# A minibinder against the anaerobic ribonucleoside-triphosphate reductase-activating protein

The surface covered by the binder on the anaerobic ribonucleoside-triphosphate reductase-activating protein consisted mostly of loops, in which hydrophobic side chains lay among polar groups.

Target sequence: MNVVNIIECSMVDGPGIRTTVFCSGCPHHCVGCQNKSVWSPAKGEPLTNDTIESILSSIEPNHITGVTLCGGEPLAPYNIDGMYSIICAIRERFGNTKTIWVYTGYLFEEVPDHIKDSVDYIMDGKYEKDNPTKKPFRGSDNQRMFKKVAGGWVQVD

Starting binder, with 64 residues and three helices: MSFYDYYRAGTKKGVAQQIRMMLGVVEEAAESEDYDEEDLIKIIKIARKKLKKLIKVLREELSQ

Computed backbone of the complex, before any changes:
């Protein structure tokens, strides 16, 4: 998995204040995509242990809520193992005191169980240029927010 | 500025959406028992910095 950017202190990529990780590589190629430059999985730099430590350090302060996993497609076959390594590192260091939000163009029903078992929020669905929304943290109205609750998941909006 | 901020801040609707989300974060922090006054000051300073970036993006649009 390659990382093209890490944005600290985002207020627009999920609840609270978050570090947002942008991977490269996207198989979806949505019409009107605002991130076409990261469709190639060859963009950016390889995920390393130093990269993971940087992410962990960025969320340590009490006022930082957690991590958002974003980019191209975080759950693409060439990204999912790298994303899971970040998730596991967060859980090892912070337990459940920091939340993990995942954006995906896949549907929630397609998300693997080991991802669902390890994260707190999933925003699913492909960007649809002609389906505008006023709902927060998404680009189009078809995209669904799921929150992990005791015993399962609920669609929040 | 993030990739997300640049791609969204190019229109008035995108700016309005970002402002609503940022002010929502500040309001929630001010009402939360999870954050003390020092945390709230940090959160407000972050929001201020992001608002200054939005002004810069809008000024660049006017120059085109």
């Amino acid at each position: 998995m390659n990382v093209v950017n890490i944005i600290e202190c985002s207020m627009v990529d999920g609840p609270g204040i978050r570090t947002t990780v942008f991977c490269s590589g996207c198989p979806h190629h949505c019409v009107g995509c605002q991130n076409k430059s990261v469709w190639s999985p060859a963009k950016g730099e390889p995920l390393t242990n130093d990269t993971i430590e940087s992410i962990l350090s960025s969320i340590e302060p009490n006022h930082i809520t957690g991590v958002t996993l974003c980019g191209g497609e975080p759950l693409a076959p060439y990204n999912i193992d790298g994303m899971y390594s970040i998730i596991c590192a967060i859980r090892e260091r912070f337990g459940n005191t920091k939340t993990i939000w995942v954006y995906t163009g896949y549907l929630f029903e397609e998300v693997p169980d080991h991802i669902k078992d390890s994260v707190d929020y999933i925003m699913d669905g492909k960007y649809e240029k002609d389906n505008p929304t006023k709902k927060p943290f998404r680009g189009s109205d078809n995209q669904r927010m799921f929150k992990k609750v005791a015993g399962g998941w609920v669609q929040v909006d | 500025m993030s990739f997300y901020d640049y791609y969204r801040a190019g229109t008035k609707k995108g700016v309005a959406q970002q402002i609503r989300m940022m002010l929502g974060v500040v309001e929630e922090a001010a009402e939360s028992e999870d954050y003390d006054e020092e945390d709230l000051i940090k959160i407000i300073k972050i929001a201020r910095k992001k608002l200054k970036k939005l002004i810069k993006v809008l000024r660049e649009e006017l120059s085109q």

All structures and outcomes described here were computed, and none was confirmed by experiment.

At the start, binder helix 2 lay across target Met11, Val12, Gly16, Pro136 and Phe137, and helix 1 touched target Val12. Helix 3 covered target Cys9 to Met11 and Ile17 and, with the preceding loop, reached target Asn62, His63 and Thr65. Each step applied one or more swaps to the working design, the best obtained up to that point, and was judged against it.

## Helix 1 and the helix 3 face

In step 1, D5E was neither a gain nor a loss in predicted binding, and it was not kept. Neither aspartate nor the longer glutamate made a lasting target contact from this helix 1 position.

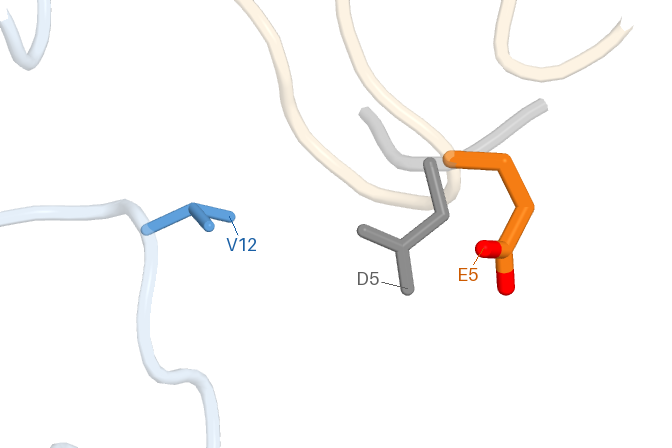
D5E near target Val12, with the old side chain in gray, the new one in orange and target residues in blue. Here and below, any dashes link polar atoms that lie close in one sampled model; the text follows the consensus of the predictions, so the two can differ.

With Y4F/R8L/I46M in step 2, the binder was expected to bind less avidly, and the swaps were discarded. In helix 1, Tyr4 had rested on target Val12 and Arg8 had grazed target Gln34 and Gly139, while Ile46 of helix 3 had covered target Cys9 and Met11. The variant could not be placed reliably, so the effects of a lost hydroxyl, a lost charge and a more flexible side chain could not be separated.

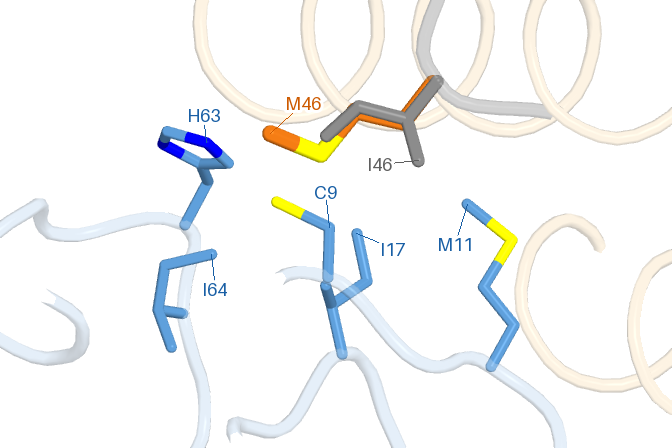
I46M with target Cys9, Met11, Ile17, His63 and Ile64.

Step 3 introduced R8K/Y35R/A47Q/K50R, which was modelled to bind worse and was set aside. Binder Tyr35 had lain against target His63 and hydrogen-bonded to target Thr65, and binder Ala47 and Lys50 had both contacted target Met11. A larger, polar glutamine might have fitted poorly beside that methionine, but no dependable pose emerged and no single swap could be blamed.

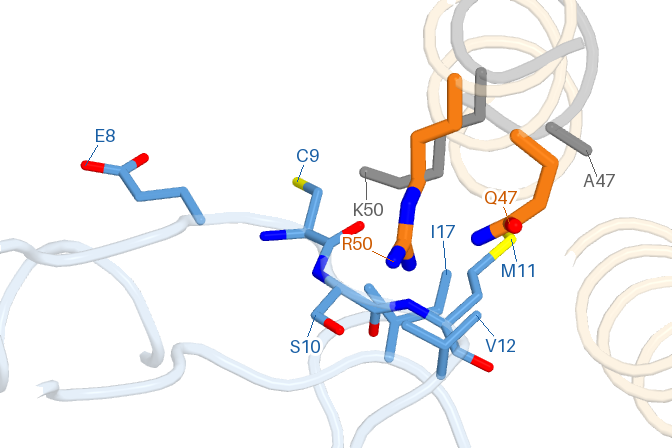
K50R and A47Q near target Cys9, Ser10 and Met11, with the variant laid onto the earlier design's pose.

Step 4 evaluated K50R alone, and the resulting binder was predicted to be about as tight as the working design, which stood. Binder Lys50 had hydrogen-bonded to the backbone of target Cys9 and lain along target Ser10 and Met11, whereas arginine only brushed these residues. New packing of binder Phe3 on target Gly139 and binder Ile46 on target Ile17 may have compensated. K50R by itself thus did not account for the loss in step 3.

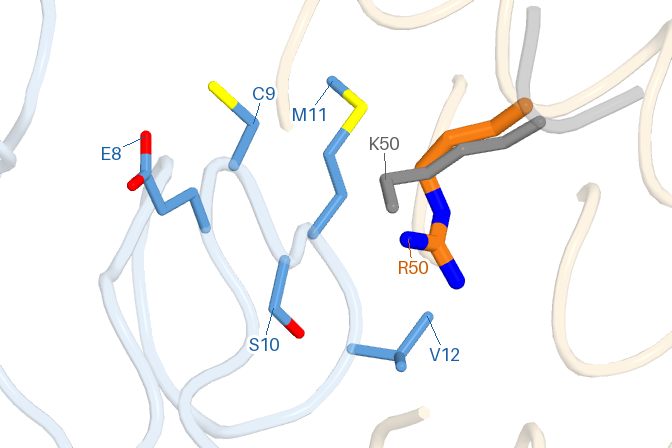
K50R beside the target stretch from Glu8 to Val12.

## Around target Met11, Val12 and Asp13

When S2A/Q18N/V25R/D34E was made in step 5, computed binding was comparable, and the swaps were not adopted. In helix 2, Arg25 preserved the valine's contacts with target Met11 and Gly16, presumably through its aliphatic stem, and also reached target Phe137. However, the pose shifted, the shorter binder Asn18 scarcely met target Val12, and binder Met21 left target Pro136. Binder positions 2 and 34 remained peripheral. Gains and losses may have cancelled.

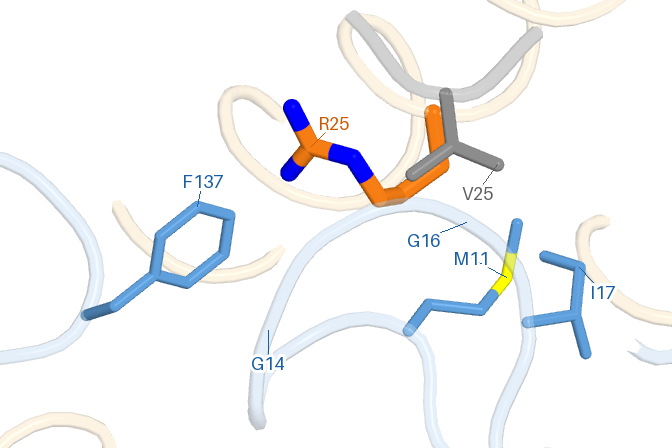
V25R with target Met11, Gly16 and Phe137.

In terms of predicted binding, Y4S in step 6 was about level with the working design and was not retained. Binder Tyr4 had leaned on target Val12, while serine hydrogen-bonded to target Asp13 through both backbone and side chain. The binder shifted and its Phe3 moved onto target Val12, suggesting an exchange between arrangements of similar worth.

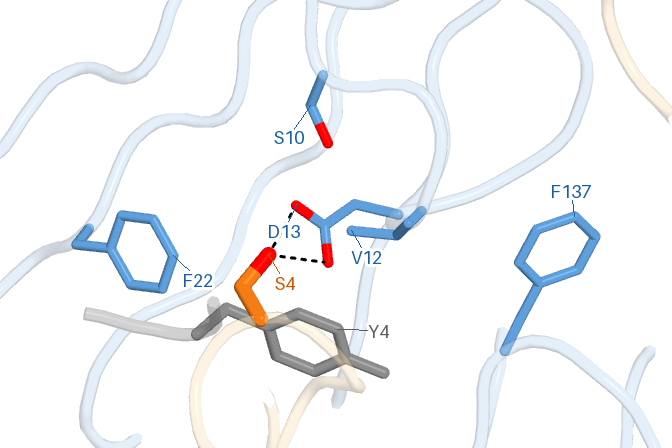
Y4S with target Ser10, Val12, Asp13, Phe22 and Phe137.

With F3D/Q18L/A47N in step 7, the binder was predicted to hold the target less firmly, and the variant was dropped. Binder Phe3 had lacked a steady partner, whereas binder Gln18 and Ala47 had contacted target Val12 and Met11, respectively. No reliable pose was available to explain the result. As in step 3, a larger polar residue at position 47 accompanied a loss without being isolated as its cause.

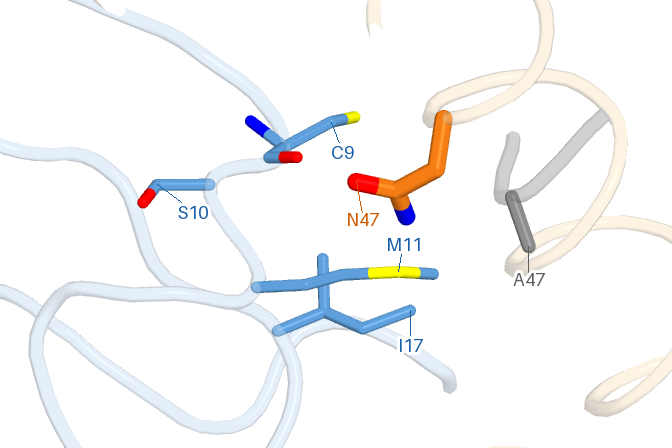
A47N near target Cys9, Ser10, Met11 and Ile17, with the variant laid onto the earlier design's pose.

## The target-facing sides of the helices

With D5E/Y6V/Q17M/K42E in place in step 8, the binder was modelled to bind better and became the working design. Two previously idle positions in helix 1 now met the target: binder Val6 packed against target Tyr127, and binder Glu5 lightly touched target Phe22, Gln34 and Asn35. Binder Met17 lay on target Lys134, where glutamine had only skimmed target Lys135 and Arg138. Binder Glu42 stayed against target His63 despite the charge reversal.

Among the changes elsewhere, binder Ile46 gained target Ile17, while binder Tyr35 lost its hydrogen bond to target Thr65. Broader engagement of helix 1 was a plausible reason for the gain, although no individual swap could be credited, and D5E alone had been neutral.

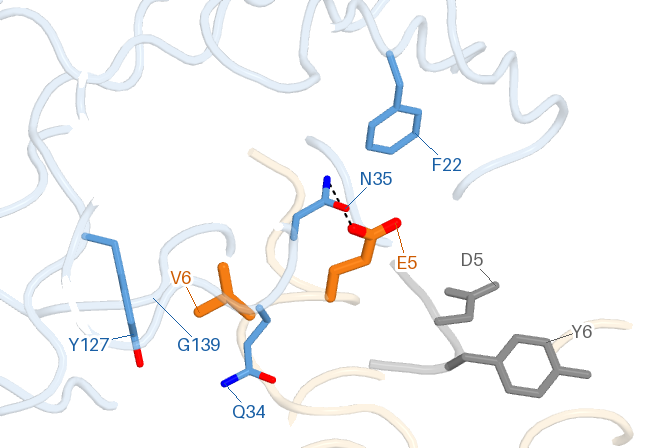
Y6V and D5E with target Phe22, Gln34, Asn35, Tyr127 and Gly139, with the old binder laid onto the new pose.

Step 9 tested M22A, which gave a tighter predicted binder and was carried forward. Both methionine and alanine at this helix 2 position touched target Met11, so the contacts did not explain the gain. A methyl group may simply have been easier to accommodate there than a long, flexible chain.

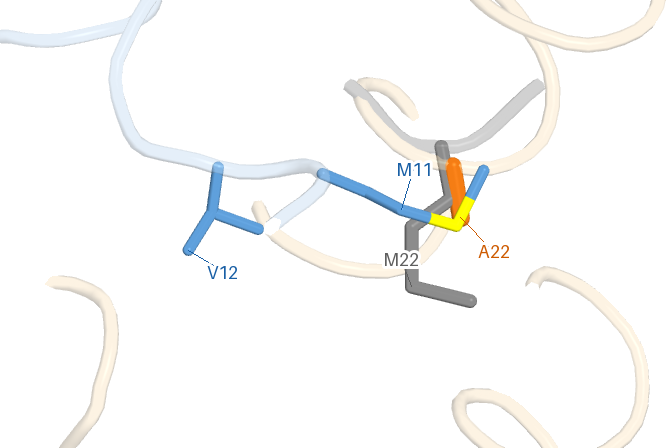
M22A beside target Met11 and Val12.

When M21L was made in step 10, expected binding was comparable, and methionine stayed. Leucine in helix 2 maintained contact with target Val12 and Phe137 but not Pro136, and binder Phe3 lost target Tyr127. Either hydrophobic side chain appeared adequate for this nonpolar patch.

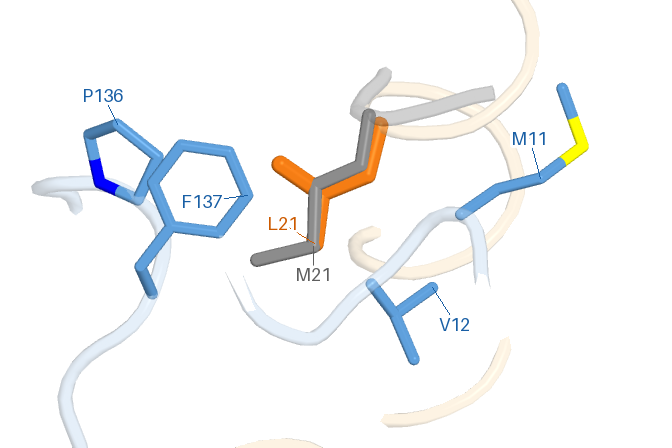
M21L with target Met11, Val12, Pro136 and Phe137.

In step 11, I46V brought neither gain nor loss in computed binding and was not kept. Although one carbon smaller, valine in helix 3 still reached target Cys9, Met11 and Ile17, which probably explained the tolerance. Binder Phe3 again parted from target Tyr127 at no evident cost.

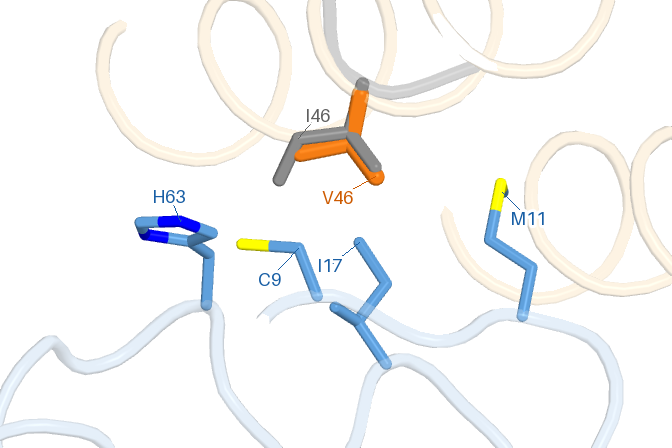
I46V with target Cys9, Met11, Ile17 and His63.

## The edge at target His63 and the binder's N-terminus

With Y35Q in step 12, the binder was expected to bind less avidly, so tyrosine was retained. In the binder loop before helix 3, Tyr35 had by now only grazed target Asn62, His63 and Thr65. Glutamine made no persistent contact, and the backbone hydrogen bond from binder Asp34 to target Asn62 disappeared. The aromatic ring may have helped position the loop despite its light contacts.

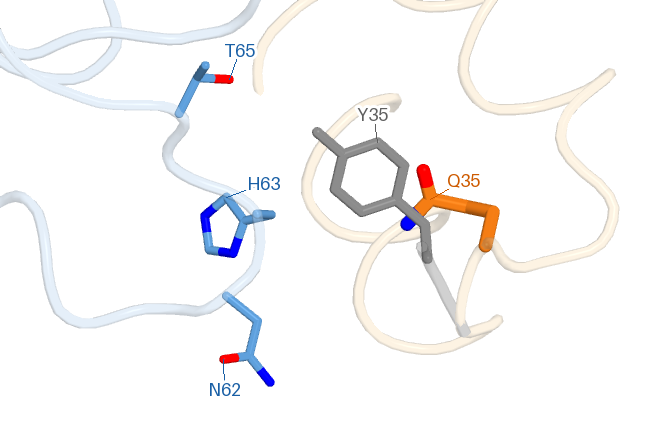
Y35Q with target Asn62, His63 and Thr65.

Step 13 introduced S2N/F3V/D39Y, which was modelled to bind far worse and was discarded. Binder Ser2 had barely reached target Cys70, but binder Phe3 had packed against target Tyr127, Arg138 and Gly139, and Asp39 of helix 3 had hydrogen-bonded to target Asn62. Replacing that compact carboxylate with a bulky ring could have been costly, but with combined swaps and no trustworthy pose the cause remained open.

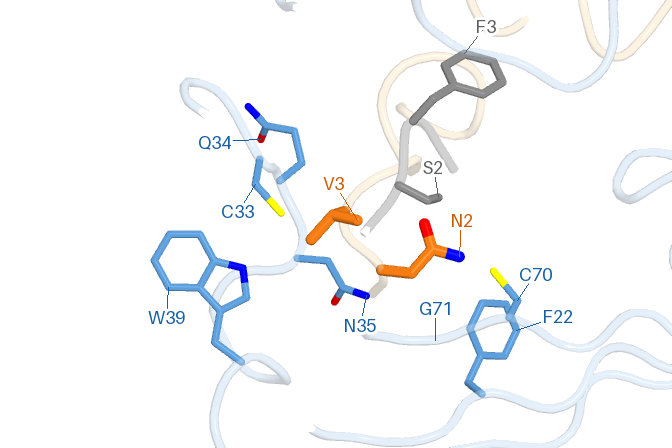
F3V and S2N near target Phe22, Gln34, Asn35 and Cys70, with the variant laid onto the earlier design's pose.

Step 14 evaluated F3G/R8A/M21L, and the result, a tighter binder by prediction, became the working design. Binder Gly3 gave up the phenylalanine's packing and lightly touched target Asp13, Phe22, Cys70 and Tyr103. Binder Ala8 lost the arginine's salt bridge to target Asp13, and binder Leu21 behaved as in step 10.

Meanwhile, binder Met1 formed backbone-to-backbone hydrogen bonds with target Gly71 and Gly72 and settled against target Gly105. Removing bulk from helix 1 may have let the N-terminus approach more closely. M21L alone had been neutral, which pointed toward the other swaps without distinguishing between them.

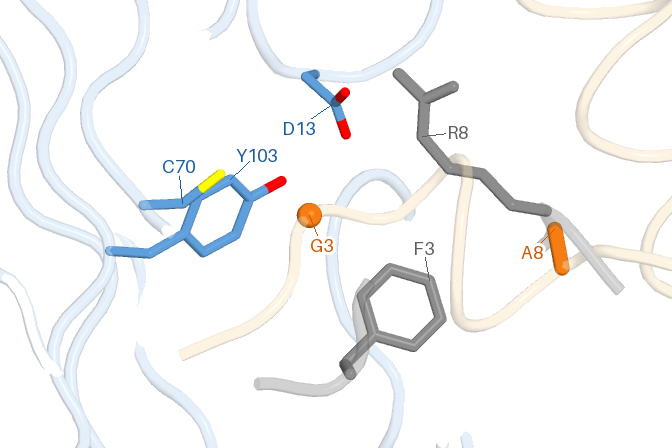
F3G and R8A with target Asp13, Cys70 and Tyr103, with the old binder laid onto the new pose.

When Y4S was made again in step 15, predicted binding was better, and the swap was kept. Binder Tyr4 had packed against target Val12, Phe137 and Arg138, with its backbone bonded to target Asp13. Serine surrendered the packing but kept that bond and added one from its hydroxyl, a good partner for a carboxylate.

The pose shifted, and binder Met1 left target Gly71, Gly72 and Tyr103 to lie against target Gln34 and hydrogen-bond through its backbone to target Gly139 and Gln143. Serine had bonded to target Asp13 in step 6 without benefit, so its value here probably depended on the intervening swaps, perhaps those around the N-terminus.

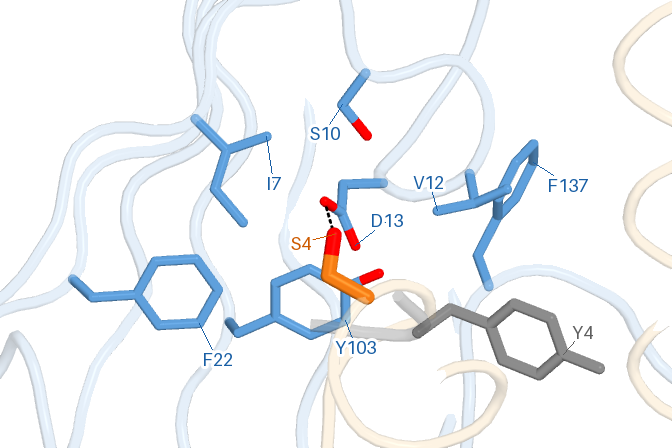
Y4S with target Val12, Asp13, Phe22, Tyr103 and Phe137.

## Side chains facing target His63 and Met11

In terms of modelled binding, E42A in step 16 roughly matched the working design and was not adopted. Alanine in helix 3 still touched target His63, although binder Ala47 lost target Met11. Lysine, glutamate and alanine had all contacted this histidine, suggesting that no particular charge was needed.

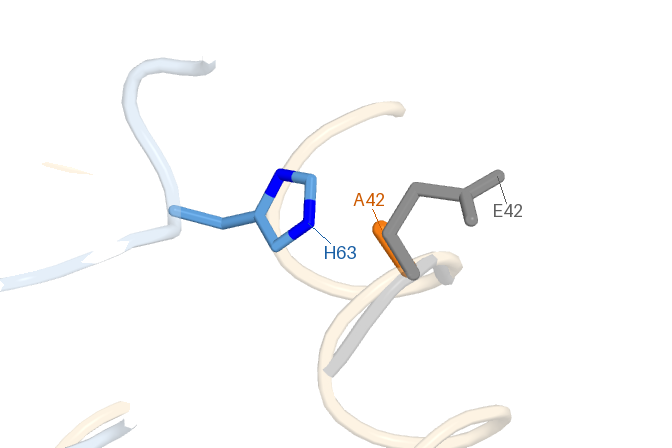
E42A beside target His63.

With V25A in step 17, the binder was predicted to bind less avidly, and valine stayed. In helix 2, Val25 had spanned target Met11, Gly16 and Ile17, whereas alanine hardly reached the methionine. Binder Met1 also lost its hydrogen bond to target Gln143. Since arginine had been tolerated here among the swaps of step 5, the position seemed to need enough bulk to reach the target loop.

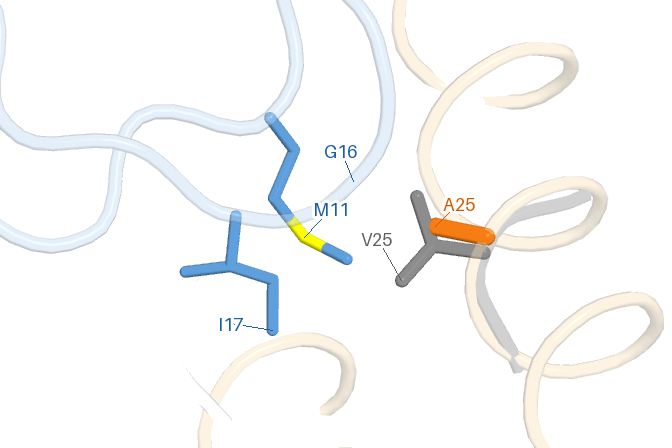
V25A with target Met11, Gly16 and Ile17.

## The interface as a whole

The best design was that of step 15, which carried F3G/Y4S/D5E/Y6V/R8A/Q17M/M21L/M22A/K42E. Its predicted binding was far better than that of the starting binder, and its interface was modelled with confidence.

Final sequence: MSGSEVYAAGTKKGVAMQIRLALGVVEEAAESEDYDEEDLIEIIKIARKKLKKLIKVLREELSQ

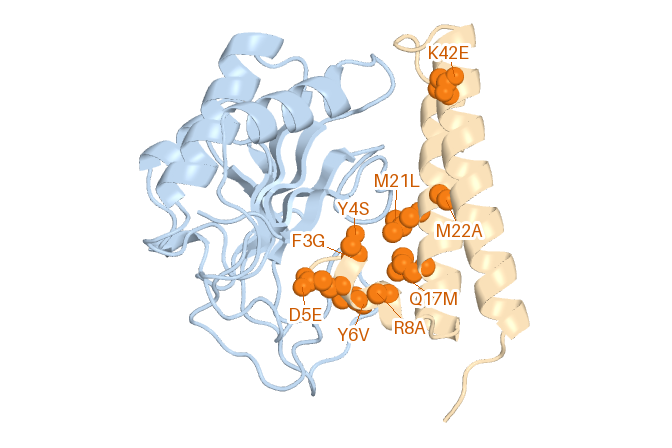
The whole final complex, with the target in pale blue, the binder in pale orange and side chains that differ from the start as orange spheres.

The predictions favored a nonpolar face, graded in size, around target Met11, Val12 and Ile17. On the binder this meant alanine at 22, more bulk than alanine at 25, leucine or methionine at 21, and isoleucine or valine at 46. Binder Tyr7, Ile43 and Ala47 also lay on this surface, though none was tested individually.

At the binder's N-terminus, they favored small residues, with Gly3 and Ser4 hydrogen-bonding to target Asp13 and the Met1 backbone reaching target Gly139 and Gln143. Alongside them, binder Glu5 bonded to target Asn35, and binder Val6 and Met17 rested on target Gly139 and Pro136, respectively. At target Asn62 and His63, the favored design kept binder Tyr35 and a hydrogen-bonding Asp39, while binder position 42 was permissive.

The predictions disfavored alanine at binder position 25 and glutamine at 35. Less certainly, because these appeared only in combined swaps, they also argued against larger polar residues at 47 and a bulky ring at 39.